Q: The target is a bacterial acyl-CoA thioesterase: MASNALSVKVRWSEADPAGIVFYPRFFEWFDLGTEALFESLGLPWPEMFPAERIVGVPIVKSGARFASPVRYGDEVRIQTTVSEVRQKTFRVEHEVSVAGRPCATGFEVRAWVAQPERAGGALAAKPIPAAVVARLRGESRL

The starting binder is: GEYVLIVDDDDLKVIVRLKEDEDKGELKVDIKLKDGDGNDLDVDITVSSVYLAEDDDNIYYAVWDKDKGKLSVWVRDKKTGEEYYFLFKLPN

Computed backbone of the complex, before any changes:
């Protein structure tokens, strides 16, 4: 299963007055981690979405567990790993640490969502292409 | 118009319906989820920018950033402690 690590420095705007990072910031980091994972697989989203005729890979289920605070000035490491690939969805796990100290874990389930056949029509998940599945499973080269 | 997303993948079934009322600056959010772990979630809320509420079953926190077309929804089941997070980016 594919894996990638992303490092992000906590900015002043990302922390509360006590210098502690507010909960929604972690989900923004998870989203960045998933995009970076796809980029590391040779699947940058700005190129992949139009080439595969999808609107994107929206989060349709997610969760997190927070063990230790993250503060302004910290360098955050986000390890993102594919844990499951289904027909139309995939799951990634996130591990957030600062200098090796575990801070949070999370997951995202994302759907492979086709462009609608008609403008304004409902969006639906469609099967993930076999070549993309192979990359997510670590079975293919970049 | 209404944003509708349907995901049906094995035991995971999710329907998302988002309807914006531009006159009121509100987004009506309807999310139905059933998965293979026995989770059964039904979210029906209206968000103008930040929504924080609690009912007998759940705690809700949602943020609608209309300038970016971004909706995040967090729900905690008070009895089981299960947490659900959804993130959608709507076309601008």
């Amino acid at each position: 299963m594919a894996s990638n690590a992303l490092s992000v420095k906590v900015r002043w705007s990302e922390a509360d007055p006590a210098g502690i990072v507010f909960y929604p910031r972690f989900f923004e980091w998870f989203d960045l981690g998933t995009e970076a994972l796809f980029e590391s697989l040779g699947l940058p989203w700005p190129e992949m979405f139009p080439a595969e005729r999808i609107v994107g890979v929206p989060i349709v289920k997610s969760g997190a567990r927070f063990a230790s605070p993250v503060r302004y000035g910290d360098e955050v490491r986000i390890q993102t790993t594919v844990s499951e690939v289904r027909q139309k969805t995939f799951r990634v796990e996130h591990e957030v640490s600062v200098a090796g100290r575990p801070c949070a874990t999370g997951f995202e389930v994302r759907a492979w969502v086709a462009q609608p056949e008609r403008a304004g029509g409902a969006l639906a998940a469609k099967p993930i292409p076999a070549a993309v599945v192979a990359r997510l499973r670590g079975e293919s080269r970049l | 118009g209404e944003y509708v997303l349907i995901v049906d993948d094995d035991d995971l079934k999710v329907i998302v319906r988002l309807k914006e009322d531009e006159d009121k600056g509100e987004l009506k959010v309807d999310i139905k989820l059933k998965d293979g772990d026995g989770n059964d979630l039904d979210v029906d809320i209206t968000v103008s920018s930040v929504y924080l509420a609690e009912d007998d079953d759940n705690i809700y926190y949602a943020v609608w950033d209309k300038d970016k077309g971004k909706l995040s929804v967090w729900v905690r089941d008070k009895k089981t402690g299960e947490e659900y997070y959804f993130l959608f980016k709507l076309p601008n």

All structures and binding effects here are computed estimates, untested by experiment.

Suppose L5F+D10N is introduced into the binder. What happens to its binding?

A: Little change is predicted, so the parent sequence stays. Binder F5 packs against target V113 and L123 just as leucine does, suggesting that this patch accepts either hydrophobic side chain. D10N gives up only a glancing contact with target R86.

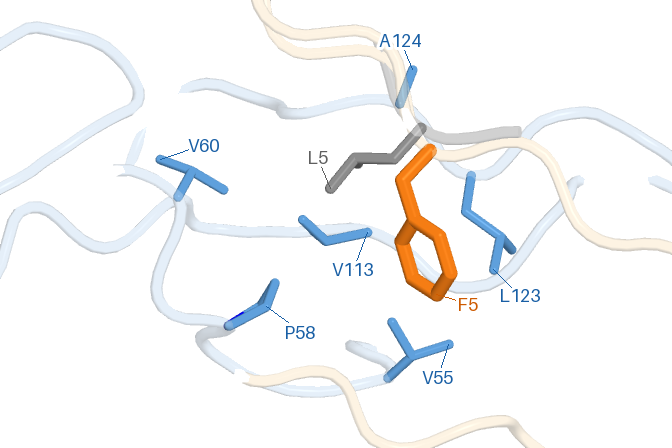
Binder L5F near target V113 and L123, with the old side chain gray, the new one orange and target residues blue. These views use one predicted model apiece and draw its polar contacts as dashes; the discussion ignores those that don't recur across predictions.

Q: Is E83Q+F86R something I'd regret ordering?

A: Probably; predicted binding is far worse, with no reliable placement of the binder. In the parent sequence, E83 only grazes the target, while F86 rests on target V60. A charge at that nonpolar contact may be the problem, though neither substitution is assessed alone.

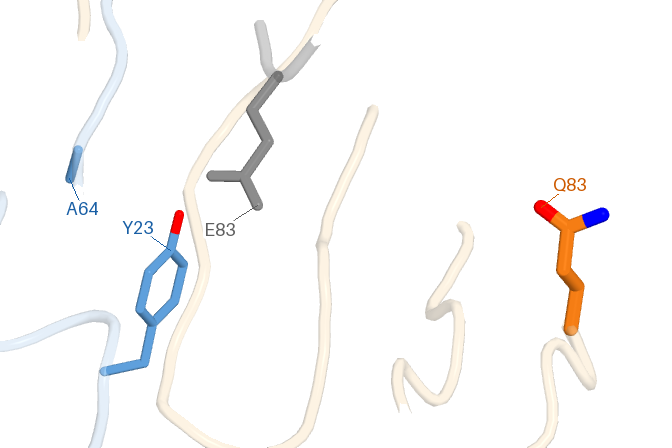
Binder E83Q, overlaid on the parent pose, near target Y23 and A64.

Q: Is D8Y+D9N harmful or helpful to the complex?

A: Harmful, by prediction. Binder position 8 loses its backbone hydrogen bond to target K88. Binder D9 packs against target R86, K88 and T89 and hydrogen-bonds to the backbone there, whereas N9 keeps only a hydrogen bond to T89. This site may prefer a carboxylate.

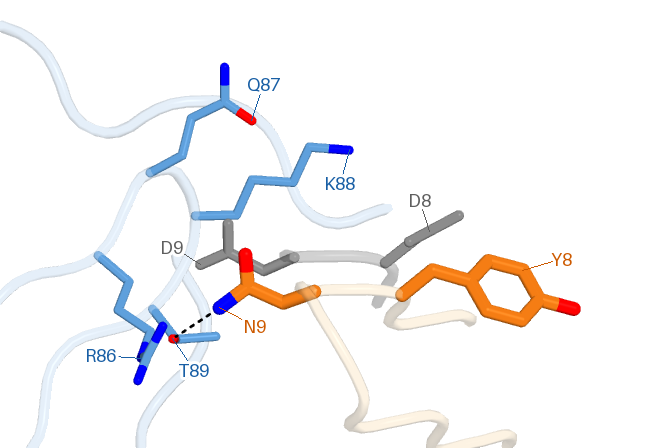
Binder D8Y+D9N near target R86, K88 and T89.

Q: What happens if the binder gets L33G+D35A+Y85E?

A: Expected binding falls sharply, and the modeled complex becomes uncertain. The variant removes binder L33's packing and D35's salt bridge with target K61, and replaces the ring lying against target F27 with an acid. Their shares of the damage can't be separated.

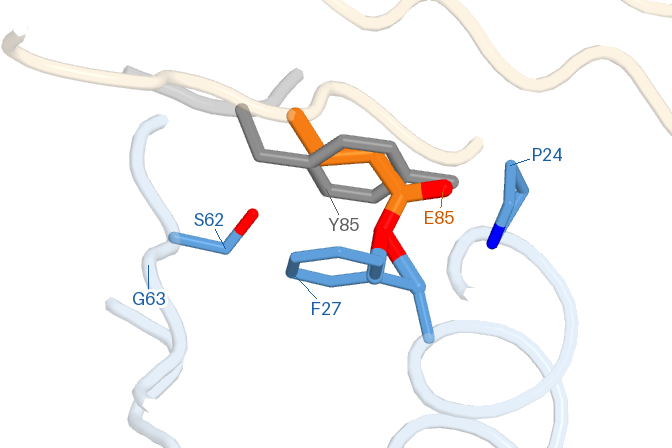
Binder Y85E near target P24, F27 and S62.

Q: Would I regret ordering L5N+I6L+F86Y?

A: Probably; it is predicted to bind far worse, with no trustworthy pose. Binder I6 bonds through its backbone, which leucine could also do. Likelier culprits are the polar groups added at binder L5, facing target V113 and L123, and binder F86, facing target V60.

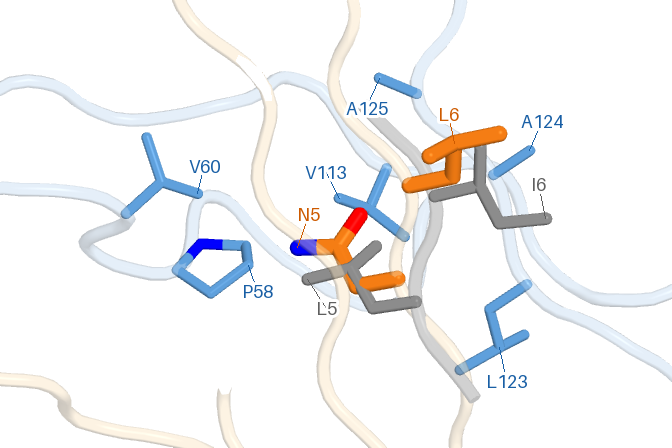
Binder L5N+I6L near target V113, L123 and A125.

Q: Does L87F+F88H harm or help?

A: The predicted harm is large, leaving the binder without a settled position. Binder L87 packs against target D31 and I59 and pairs with the latter's backbone, while binder F88 lies on target P58. Extra bulk at the first position or polarity at the second may disturb that pairing.

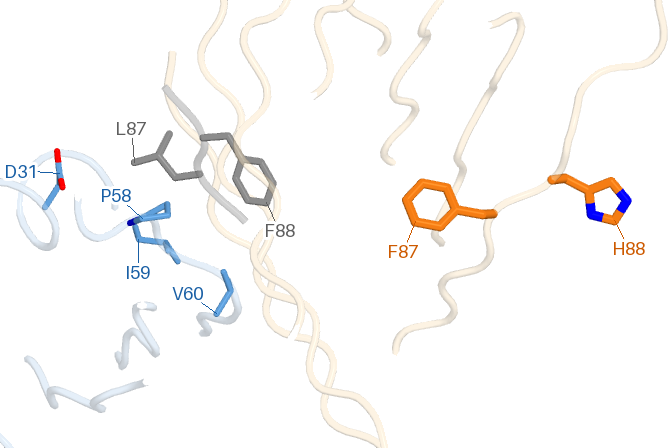
Binder L87F+F88H, overlaid on the parent pose, near target D31, P58 and I59.

Q: Suppose V4R+D9E+F86A goes in. How does binding respond?

A: It is expected to weaken greatly, and no dependable pose emerges. The substitutions affect separate sites: target A122 and L123, the region around target T89, and target V60. Losing the ring against V60 is a plausible cause, but none is isolated.

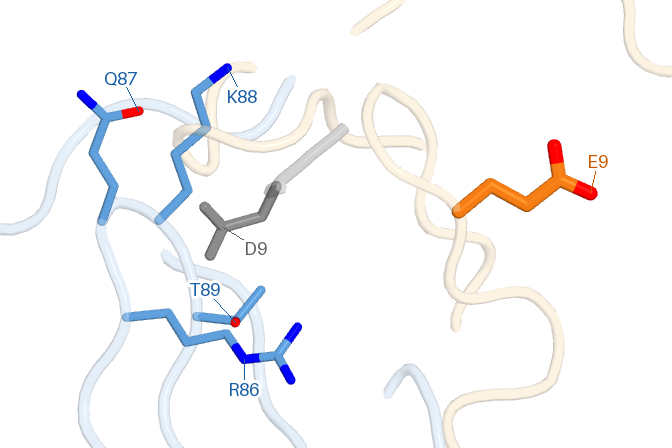
Binder D9E, overlaid on the parent pose, near target R86, K88 and T89.

Q: Is V7M+F88V an order I'd regret?

A: Probably; modeled binding is much worse, and the arrangement is too uncertain to read. Binder V7 fits against target A111 and A125, and binder F88 against target P58. Both replacements are hydrophobic, so size and shape presumably matter too.

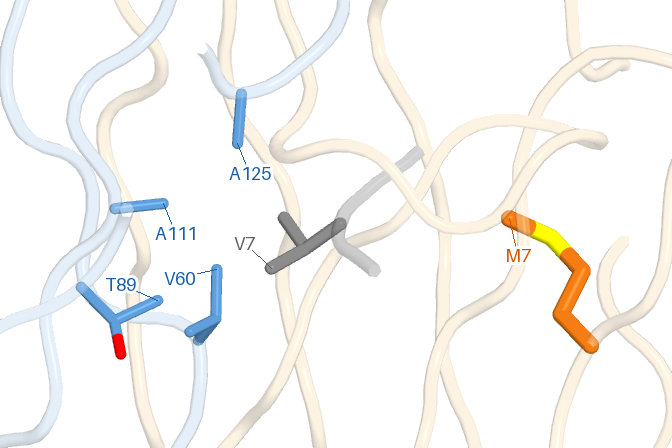
Binder V7M, overlaid on the parent pose, near target A111 and A125.

Q: Is L5E+D35M harmful or helpful?

A: Harmful, in the prediction. Binder E5 touches target P58 and V113 but no longer L123, and a charge probably suits that nonpolar patch poorly. Binder M35 meets target K61 without a salt bridge, and binder L87 stops packing against target I59.

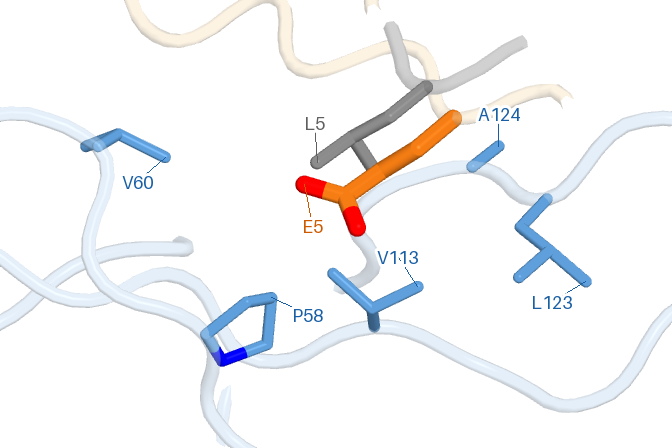
Binder L5E near target P58, V113 and L123.

Q: What would L33Y+Y85F do to binding?

A: It is predicted to improve, and this variant becomes the parent sequence. Binder Y33 keeps the contact with target K61. Binder F85 retains target F27, adds packing against I59 and S62, and pairs with the S62 backbone, perhaps settling better without the hydroxyl. Salt bridges also shift: binder E82 replaces D35 as the partner of target K61, and binder D10 engages target R86. Either substitution could contribute.

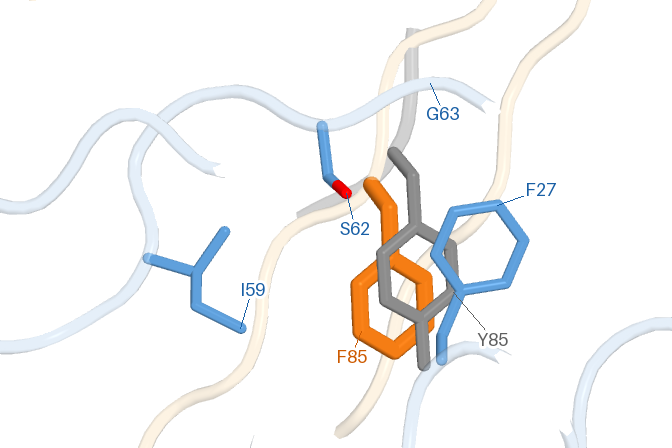
Binder Y85F near target F27, I59 and S62.

Q: Would I regret adding D9E+K89Y?

A: No, predicted binding improves, and both join the parent sequence. Binder K89 has no lasting contact, whereas Y89 lies across target F49, V55, G56, V57 and P58, a nonpolar surface suited to a ring. Binder E9 keeps a hydrogen bond to target T89 but loses those to the nearby backbone. Backbone pairing is lost at binder I6 and gained between binder E2 and target G121. The tyrosine seems the likelier source of the gain, though it isn't assessed alone.

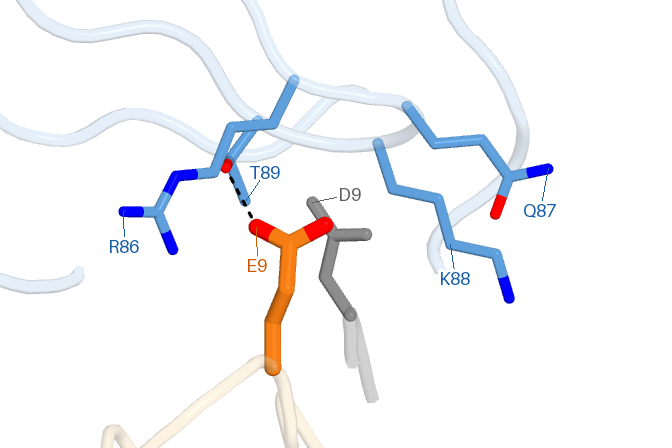
Binder D9E near target R86, K88 and T89.

Q: Does L12I+V14A+D35M hurt or help the complex?

A: It is predicted to hurt badly. Binder position 12 moves from target K61 to V60, T89 and V109. V14A loses its contact with target V60, and D35M leaves only a faint touch on target K61. Thinner packing along this target strand may outweigh the new contacts.

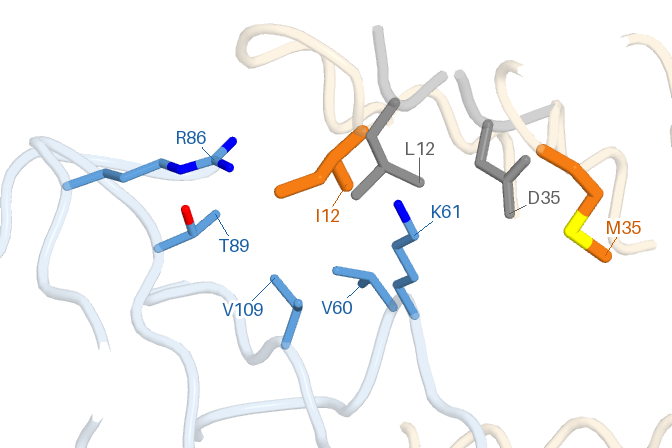
Binder L12I+D35M near target V60, K61, T89 and V109.

Q: Suppose Y33L+P91L is introduced. What follows?

A: Expected binding drops steeply, with no credible docked arrangement. Binder Y33 contacts target K61, and binder P91 nestles against target V55, P116 and L123. The starting binder docks with L33, so suspicion falls more on losing the rigid proline.

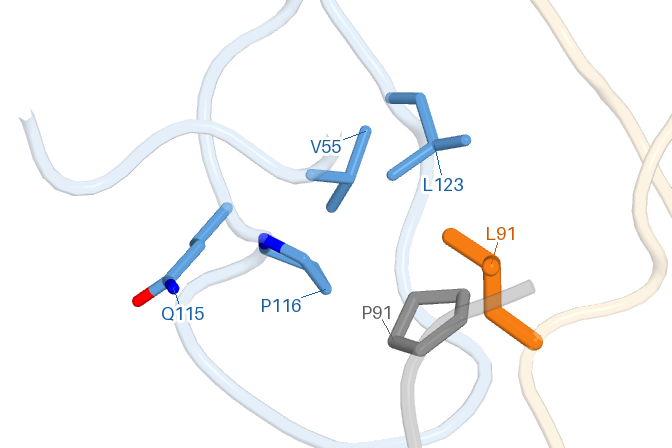
Binder P91L near target V55, P116 and L123.

Q: Is V4T+V50E+E83N something I'd regret?

A: No, modeled binding improves, making this the parent sequence. Binder T4 keeps the backbone bonds to target G121 and L123, and binder position 50 has no stable contact either way. Binder N83 keeps target F27 but releases F66, while binder W74 gains packing against target F22 and Y23. That aromatic packing may help, but the contacts don't reveal which substitution is responsible.

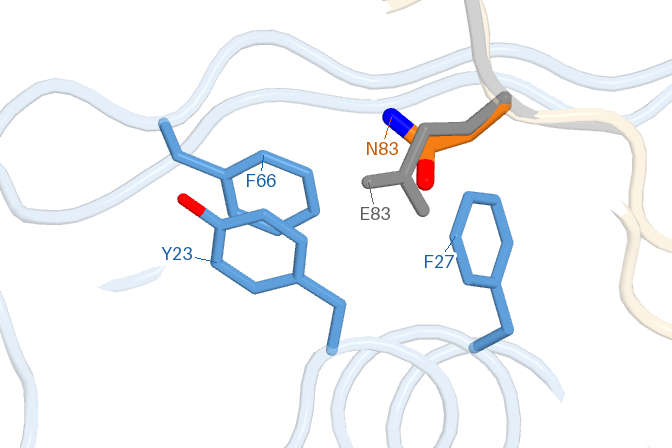
Binder E83N near target Y23, F27 and F66.

Q: Is D8E+L52R+Y84Q harmful or helpful?

A: Neither; it is predicted to be roughly neutral and isn't kept. Binder E8 now brushes target K88, and binder R52 reaches target F22. Where binder Y84 only skims target S62, Q84 hydrogen-bonds to it and packs against target K61. Lost hydrogen bonds to target G120 and G121 may offset these gains.

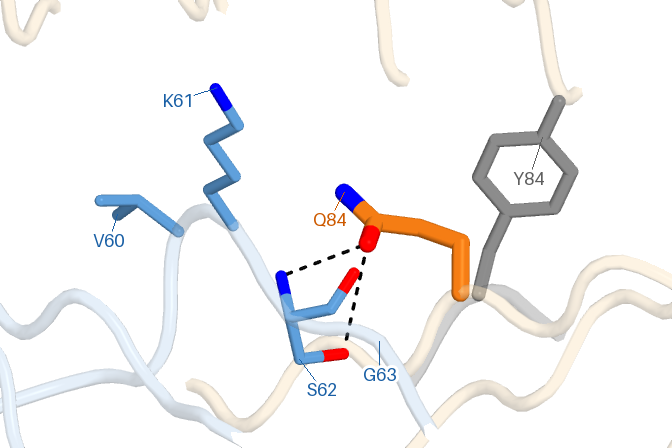
Binder Y84Q near target V60, K61 and S62.

Q: What happens with L18M+A53G+Y84Q?

A: Little change is expected, and the parent sequence stands. Binder positions 18 and 53 make no persistent target contact before or after. Binder Q84 again bonds to target S62, while binder W74 loses target F22. The new hydrogen bonds may merely replace bonds to water.

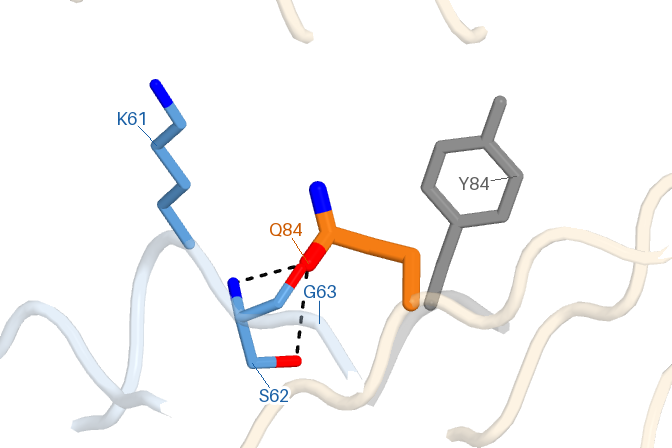
Binder Y84Q near target K61, S62 and G63.

Q: Which design comes out best overall?

A: The one carrying V4T+D9E+L33Y+V50E+E83N+Y85F+K89Y, with a confidently modeled interface and far better predicted binding than the start: GEYTLIVDEDDLKVIVRLKEDEDKGELKVDIKYKDGDGNDLDVDITVSSEYLAEDDDNIYYAVWDKDKGKLSVWVRDKKTGENYFFLFYLPN

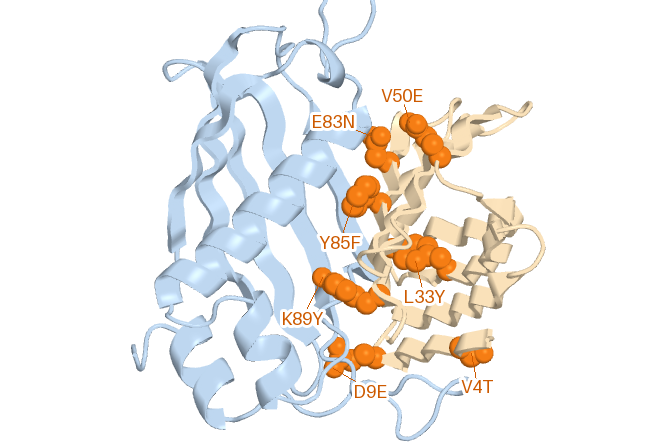
The final complex, with the target pale blue, the binder pale orange and side chains that differ from the start as orange spheres.

Q: What does this target want from a binder?

A: The predictions favor a hydrophobic binder strand that bonds through its backbone to target I59 and S62. Along it, binder F85 covers target F27 and I59, binder F86 meets target V60, and binder L87 rests on target I59. Beyond them, an aromatic at binder position 89 covers target F49 and V55 through P58, and binder P91 fits against target P116 and L123.

On the binder's first strand, they favor backbone pairing with target G121 and L123, leucine or phenylalanine at position 5, and acids at positions 9 and 10 near target R86 and T89. Binder aromatics Y61 and W74 cover the patch around target F22 and P24, while binder Y33 and D37 offer target K61 packing and a salt bridge.

They disfavor variants with polar side chains at binder position 5, replacements of binder F86, L87, F88 or P91, or less packing around target V60 and K61. Extra hydrogen bonds don't guarantee a predicted gain. Because every variant combines substitutions, these preferences at individual positions remain inferences.